Target, a DUF5071 domain-containing protein from an unclassified Bradyrhizobium: MSERVTTKEQFFKLLLAAFPAQPEPARFFWREDRHDDDYEFRQDLLRLAGRQWTEIKIGDWTMVGRIGHTRELLEPATFLYYLPLLMLGAIDDPGYLDWALEAIVPLGRDRQPKSKWWMELLETISPDQIGILHDFLAFVRKNLLPVQETFVVTQEEVLTSEAEAFWDKLRASTTARTKR

Starting 75-residue minibinder: MSRREKLEARLRELESEYRDAIRRFRIVMRRIILDFRITGNEEFFRLASYLAIRRFIRESPYYIDRIGRIIRELQ

In silico complex, binder last:
């Protein structure tokens, strides 16, 4: 049995424990979304509505190469509900790796969460879910990224480094509060 | 702005994004190939190429489909 098949099955069990499959959050689209010009993305995202994340394959997700934009069309809790399918899908098919990585980091050089959407996401995500993100990033770095001995830095390496830096900072803060 | 003008503006935007996606893919592939010629790092070449090609293969049909939808609505 290949390592990917065995590793995917182990990761799926971890995801189920941290991201329960039921029920879907009651509200699908972000309550403060006012962009009527996002109509195409909203129509594509509606294909997820009413389905559990365990019933959706990453190919069903209608990413347009702008995951950082389309994720904020959803309520933060709804995005978190679907997030495990992206991580699982990227492990199964590394061609989706950049989409899964983009989903878990504020895009851009700052890596600063600047929107109300991100602040609510960070208030909603649990320590167990943050732990799974770290497990995912560790798996990605060990198994899915080229070894960096070259003049070229891949987009996936950049995104992984950004995600590691962002989520490591949050884990350190959570640990400090727990020790009180 | 009329519906036709909105569709034409969206078409121009998508065409520009697709041209940019093609250009980025060509640049990345040239860099990966040059890196391989300089370093001989076969494992990096294989994995980096795989990721870049897979990403482009997923992006291209999206643009073609969306552009096609708009063209049909304009006819």
């Amino acid at each position: 049995m290949s390592e990917r098949v065995t590793t995917k099955e182990q990761f799926f069990k971890l995801l189920l424990a941290a991201f329960p499959a039921q029920p879907e959050p009651a509200r699908f689209f972000w309550r403060e979304d006012r962009h009527d010009d996002d109509y195409e993305f909203r129509q594509d995202l509606l294909r997820l509505a009413g389905r559990q994340w365990t019933e959706i394959k990453i190919g069903d997700w209608t990413m347009v190469g702008r995951i950082g934009h389309t994720r904020e069309l959803l309520e933060p809790a709804t995005f978190l509900y679907y997030l495990p399918l992206l991580m699982l899908g990227a492990i199964d098919d590394p061609g989706y790796l950049d989409w899964a990585l983009e989903a878990i980091v504020p895009l851009g050089r700052d890596r600063q969460p600047k929107s109300k959407w991100w602040m609510e996401l960070l208030e909603t995500i649990s320590p167990d879910q943050i732990g799974i993100l770290h497990d995912f990033l560790a798996f990605v770095r060990k198994n899915l990224l080229p070894v960096q001995e070259t003049f070229v830095v891949t987009q996936e390496e950049v995104l992984t480094s950004e995600a590691e830096a962002f989520w490591d900072k949050l884990r350190a803060s959570t640990t400090a509060r727990t020790k009180r | 702005m009329s519906r036709r003008e909105k569709l034409e503006a969206r078409l121009r935007e998508l065409e520009s994004e697709y041209r940019d996606a093609i250009r980025r893919f060509r640049i990345v592939m040239r860099r990966i190939i040059l890196d391989f010629r300089i370093t001989g790092n076969e494992e990096f070449f294989r994995l980096a190429s795989y990721l870049a090609i897979r990403r482009f293969i997923r992006e291209s049909p999206y643009y073609i489909d969306r552009i096609g939808r708009i063209i049909r609505e304009l006819q």

All structures and binding effects described here were predicted, and none was measured. The binder's first helix lay against the target loop around F151. Its second helix ran from target P146 past the D93–Y96 loop to the acidic helical residues E40 and D44. Each variant was compared with the parent sequence, the best design at that point.

The first variant, R31L/D35N/L51W, was predicted to enhance affinity and became the parent sequence. Binder L51 had touched target P94, P146 and E156. The larger W51 hydrogen-bonded to the P94 backbone and packed against L97, L144, L145, P146, T154 and E156. N35 kept contact with target V152 but lost T150 and a hydrogen bond to the F151 backbone, while position 31 only grazed V152 throughout. Filling a largely hydrophobic hollow with tryptophan plausibly drove the gain, although that substitution was not isolated.

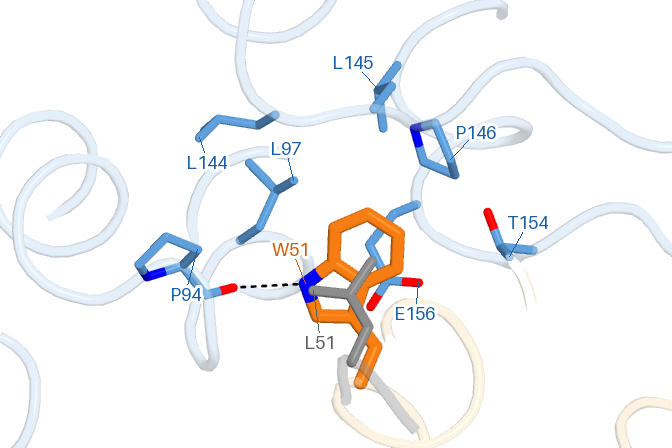
L51W (old side chain gray, new orange) is shown with target P94, L97, L144–P146, T154 and E156 (blue). Each close-up shows one of several predicted models, with close polar atoms joined by dashes; a bond that most other predictions lack is treated as absent in the text.

The sequence containing R55Y/Y63N/R69H bound much more loosely in the model and was discarded. The binder changed pose. R55 had formed salt bridges with target D98 and E156, whereas Y55 made no stable contact. H69 lay against target M63 instead of pairing with D44, and N63 met W99. Losing positive charges opposite acidic residues probably contributed.

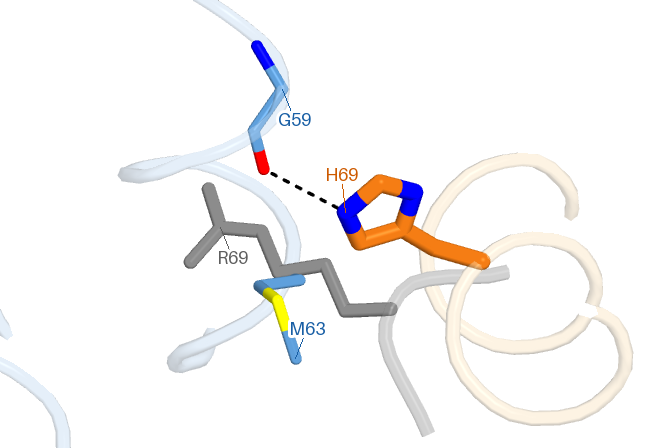
R69H is shown near target G59 and M63, with the old binder superimposed on the new pose.

Predictions for L47F/R69Y suggested far poorer binding, with no reliable pose, and the parent was kept. Binder L47 had rested on target P146, where phenylalanine may have been too bulky. Tyrosine also could not reproduce the R69 salt bridge to target D44.

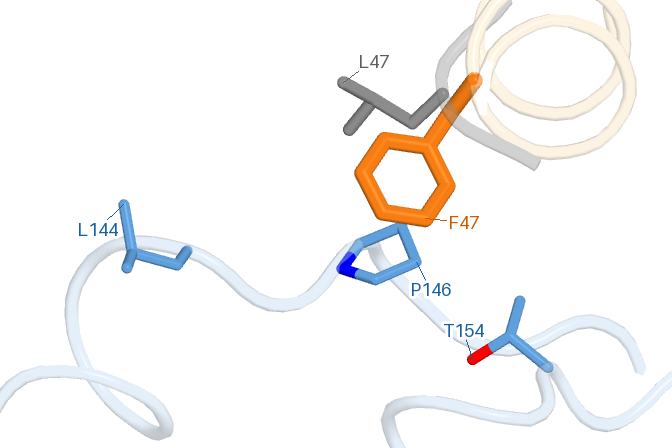
L47F is shown beside target L144, P146 and T154.

Y62W/R66H was predicted to reduce affinity sharply and was dropped, with the binder's placement uncertain. Binder Y62 had packed against target F41 and G65. R66 had paired with target E40 and D44 and hydrogen-bonded to the M63 and V64 backbone, a network that the shorter, mostly neutral histidine was unlikely to sustain.

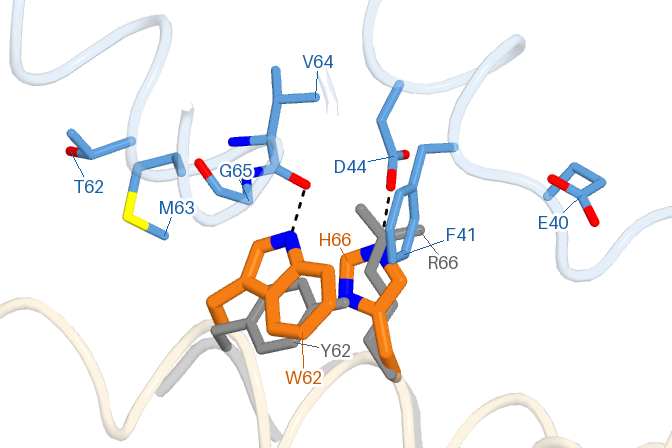
R66H and Y62W are shown with target E40, F41, D44 and T62–G65.

The R10N/N35W sequence was modelled to bind far more weakly and was rejected. No dependable complex emerged. In the first helix, R10N removed the charge that paired with target E40, and N35W put a large ring where a small side chain had met V152. Either could have been responsible.

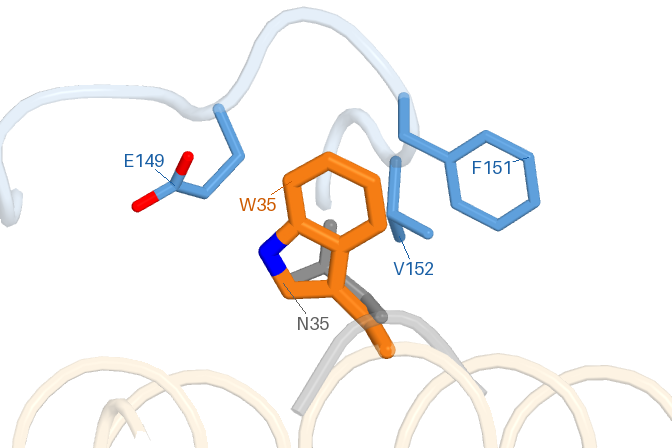
N35W is shown near target E149, F151 and V152, with the variant superimposed on the parent pose.

Modelling R54V/R55E indicated much poorer binding and no trustworthy pose, so the parent stood. Valine could not pair with target D93 as R54 had. Glutamate reversed the charge facing target D98 and E156, probably turning attraction into repulsion.

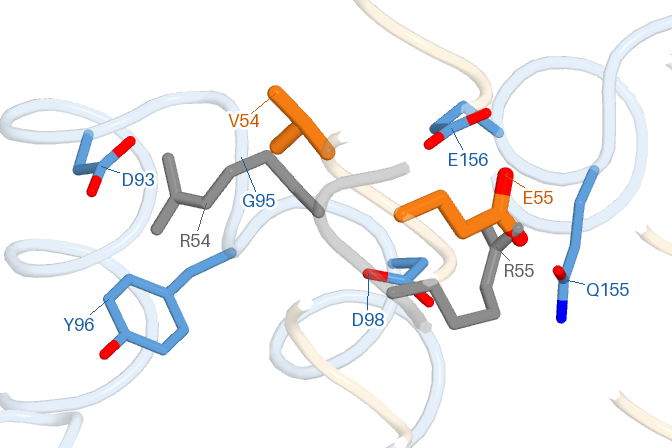
R55E and R54V are shown with target D93, G95, Y96, D98, Q155 and E156.

R58Y/D65Y was strongly affinity-reducing in the prediction and was set aside. Its binding mode was unresolved. Binder R58 had lain along target Y96 and W99, hydrogen-bonded to the G95 backbone and paired with D98. Tyrosine offered packing surface but no charge, and it also added bulk where D65 had touched target M63.

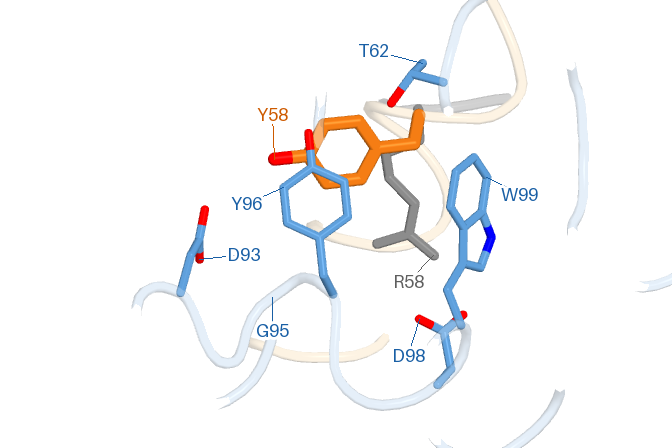
R58Y is shown near target G95, Y96, D98 and W99, with the variant superimposed on the parent pose.

The sequence carrying Y62Q/D65F was expected to bind much less tightly and was not retained. It too lacked a reliable pose. Glutamine removed the ring that had met target F41, while position 65 again placed an aromatic group near M63. The two effects could not be separated.

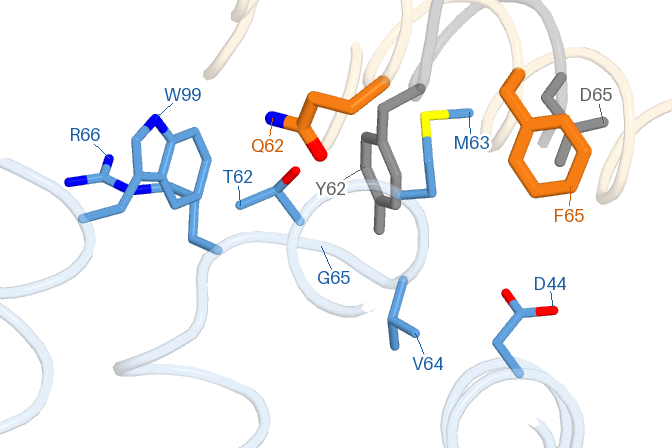
Y62Q and D65F are shown with target D44, T62–R66 and W99.

Predictions for L47T/Y50F suggested better binding, and both substitutions entered the parent sequence. The smaller T47 still touched target P146, which binder E43 now also reached. F50 gave up the tyrosine's hydrogen bond to target D93 but packed against P94 as well as G95. A closer fit to these loops may have outweighed the lost bond.

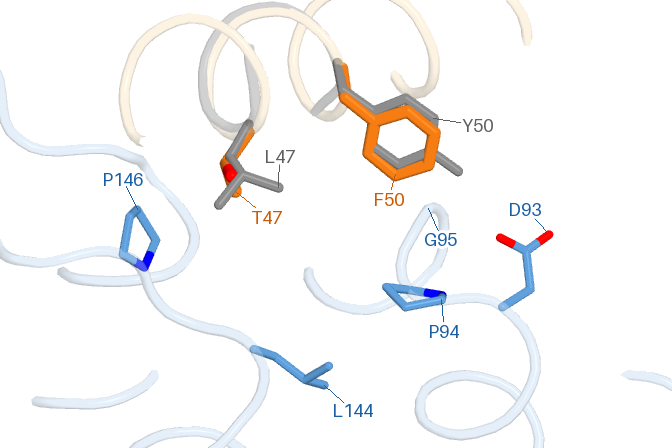
Y50F and L47T are shown with target D93–G95, L144 and P146.

W51K/R55N/R58H was predicted to lower affinity greatly and was abandoned, yielding no credible pose. It put a charged lysine in the tryptophan's hollow and removed both arginines paired with target D98. Central packing and charge complementarity were probably lost together.

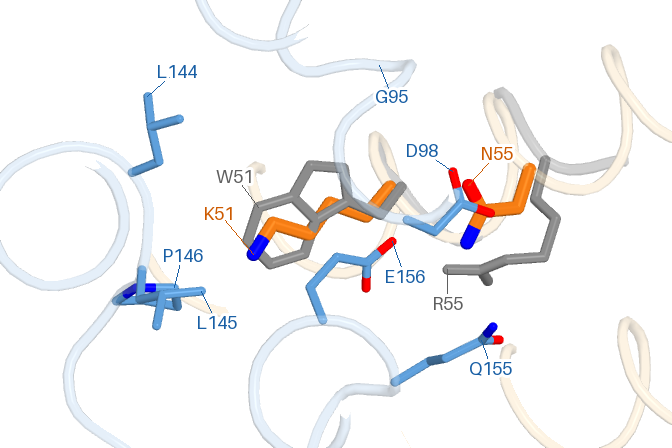
W51K and R55N are shown near target D98, L144–P146, Q155 and E156, with the variant superimposed on the parent pose.

The sequence containing I38V/P61A bound more tightly in the model and became the parent. V38 packed against target F151 as isoleucine had, and position 61 remained at the margin of target M63. The contacts did not explain the gain, though replacing a proline may have steadied the second helix.

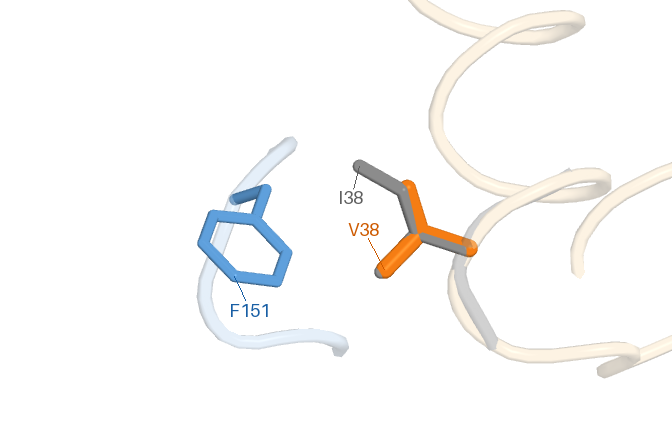
I38V is shown against target F151.

Modelling R66K/Q75A suggested essentially unchanged binding, so the parent was retained. K66 kept the salt bridge to target D44 but lost E40. The binder's terminal residue made no lasting target contact in either form.

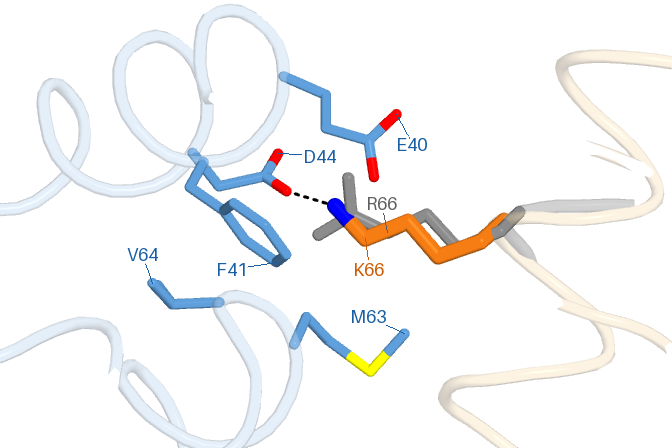
R66K is shown with target E40, F41, D44, M63 and V64.

F36Y/R66K was predicted to be roughly affinity-neutral and was not adopted. Binder position 36 stayed off the interface. K66 again paired only with target D44, and binder Y62 lost its contact with F41, at little apparent cost.

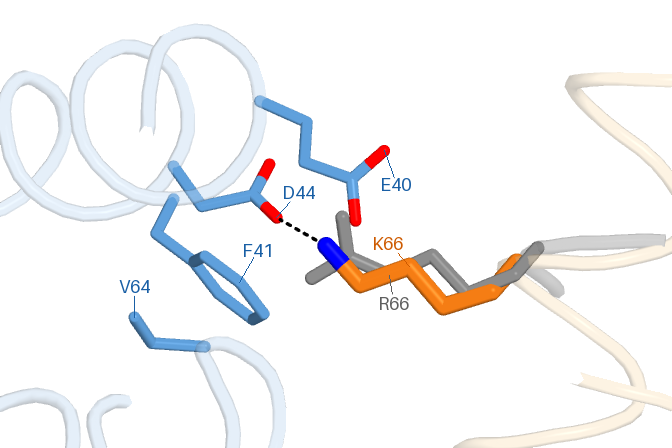
R66K is shown beside target E40, F41, D44 and V64.

The F44M/F50H sequence was expected to bind far more loosely and was discarded, with no well-defined pose. Binder F44 had covered target P146, E149, V152 and T154, and F50 had rested on G95. Flexible methionine and polar histidine may have matched these surfaces less well than phenyl rings.

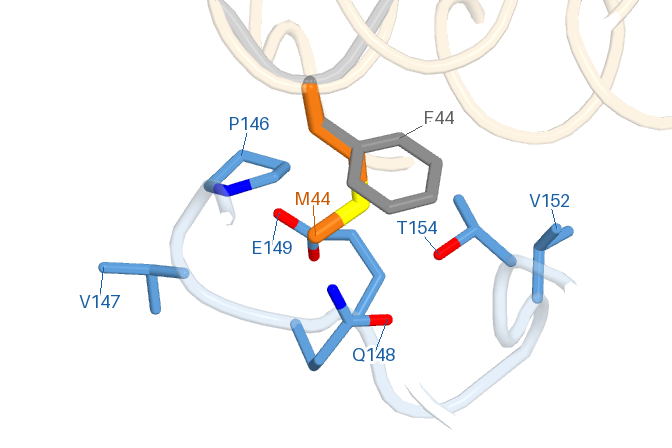
F44M is shown near target P146–E149, V152 and T154, with the variant superimposed on the parent pose.

Predictions for R54S/R66K indicated little change in binding, and the parent stayed. S54 kept contact with target G95 without the D93 salt bridge, which therefore appeared dispensable. Here K66 paired with both target E40 and D44 and hydrogen-bonded to the V64 backbone. Binder A61 and Y62 settled against target M63, while the Y62 contact with F41 and the R55 hydrogen bond to Q155 were lost.

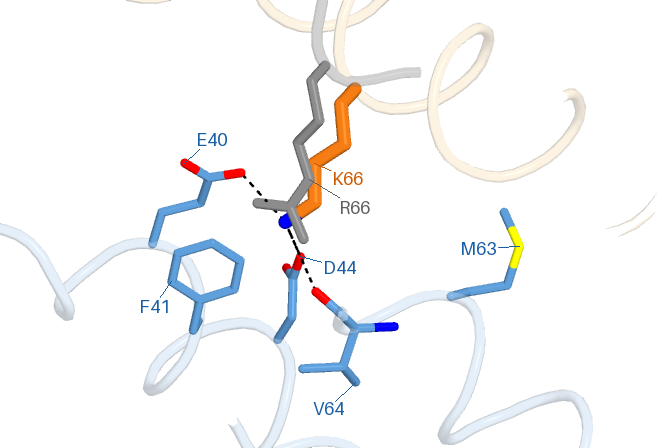
R66K is shown among target E40, F41, D44, M63 and V64.

W51K/R69Y was computed to reduce affinity markedly and was rejected. The binder could not be placed reliably. Lysine probably filled the hollow beside target L97 and L145 poorly. Tyrosine removed the charge paired with target D44, and any relief of repulsion from nearby target R47 evidently did not compensate.

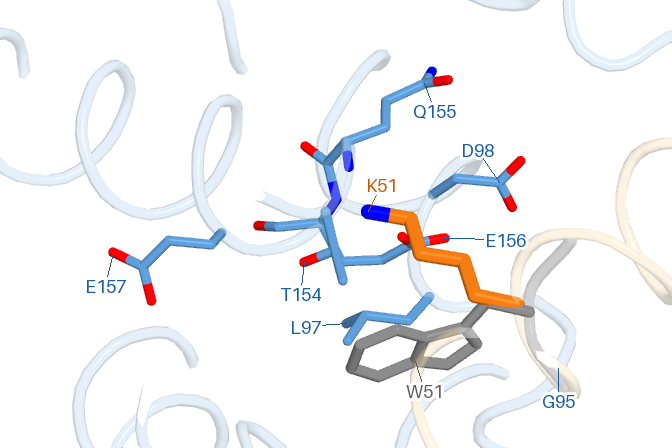
W51K is shown near target G95, L97, D98 and T154–E157, with the variant superimposed on the parent pose.

The sequence containing T39K/T47Y/R54Y bound much more weakly in the model, lacked a dependable pose and was dropped. Small threonines had touched target E149 and P146, and R54 had lain against G95. Since serine had been tolerated at 54, crowding by the new side chains seemed likelier than loss of the D93 salt bridge as the cause.

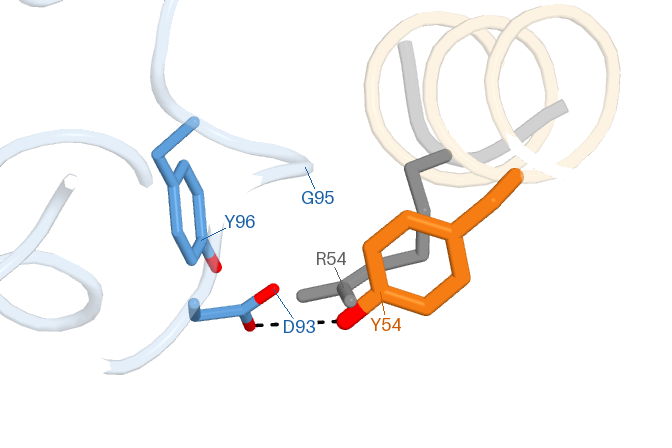
R54Y is shown with target D93, G95 and Y96.

The best design carried R31L, D35N, I38V, L47T, Y50F, L51W and P61A. It was predicted to bind far better than the starting sequence, with a confidently modelled interface.

Final sequence: MSRREKLEARLRELESEYRDAIRRFRIVMRLIILNFRVTGNEEFFRTASFWAIRRFIRESAYYIDRIGRIIRELQ

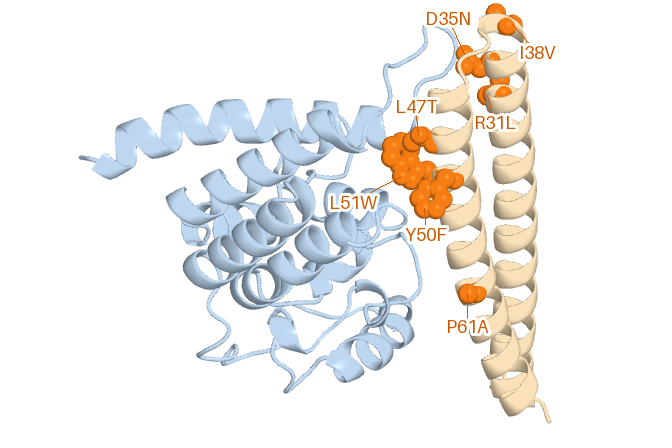
The final complex is shown with the target pale blue, the binder pale orange and the substituted side chains as orange spheres.

Because substitutions were always combined, preferences at individual positions remained inferences. The predictions favored an interface carried mainly by the second helix, with tryptophan at binder position 51 filling the hollow lined by target P94, L97 and L144–P146. Phenylalanines at 44 and 50 flanked it, and compact residues suited 35, 38 and 47, against target V152, F151 and P146. Tyrosine at 62 and alanine at 61 completed the preferred arrangement near target F41 and M63.

The target's acidic patches favored arginine at 55 and 58, facing D98 and E156, and positive charges at 10, 66 and 69, facing E40 and D44. Lysine served about equally at 66, and serine was tolerated at 54. The predictions disfavored variants that removed those other positive charges, placed lysine at 51 or introduced aromatic bulk at 35, 47, 54 or 65.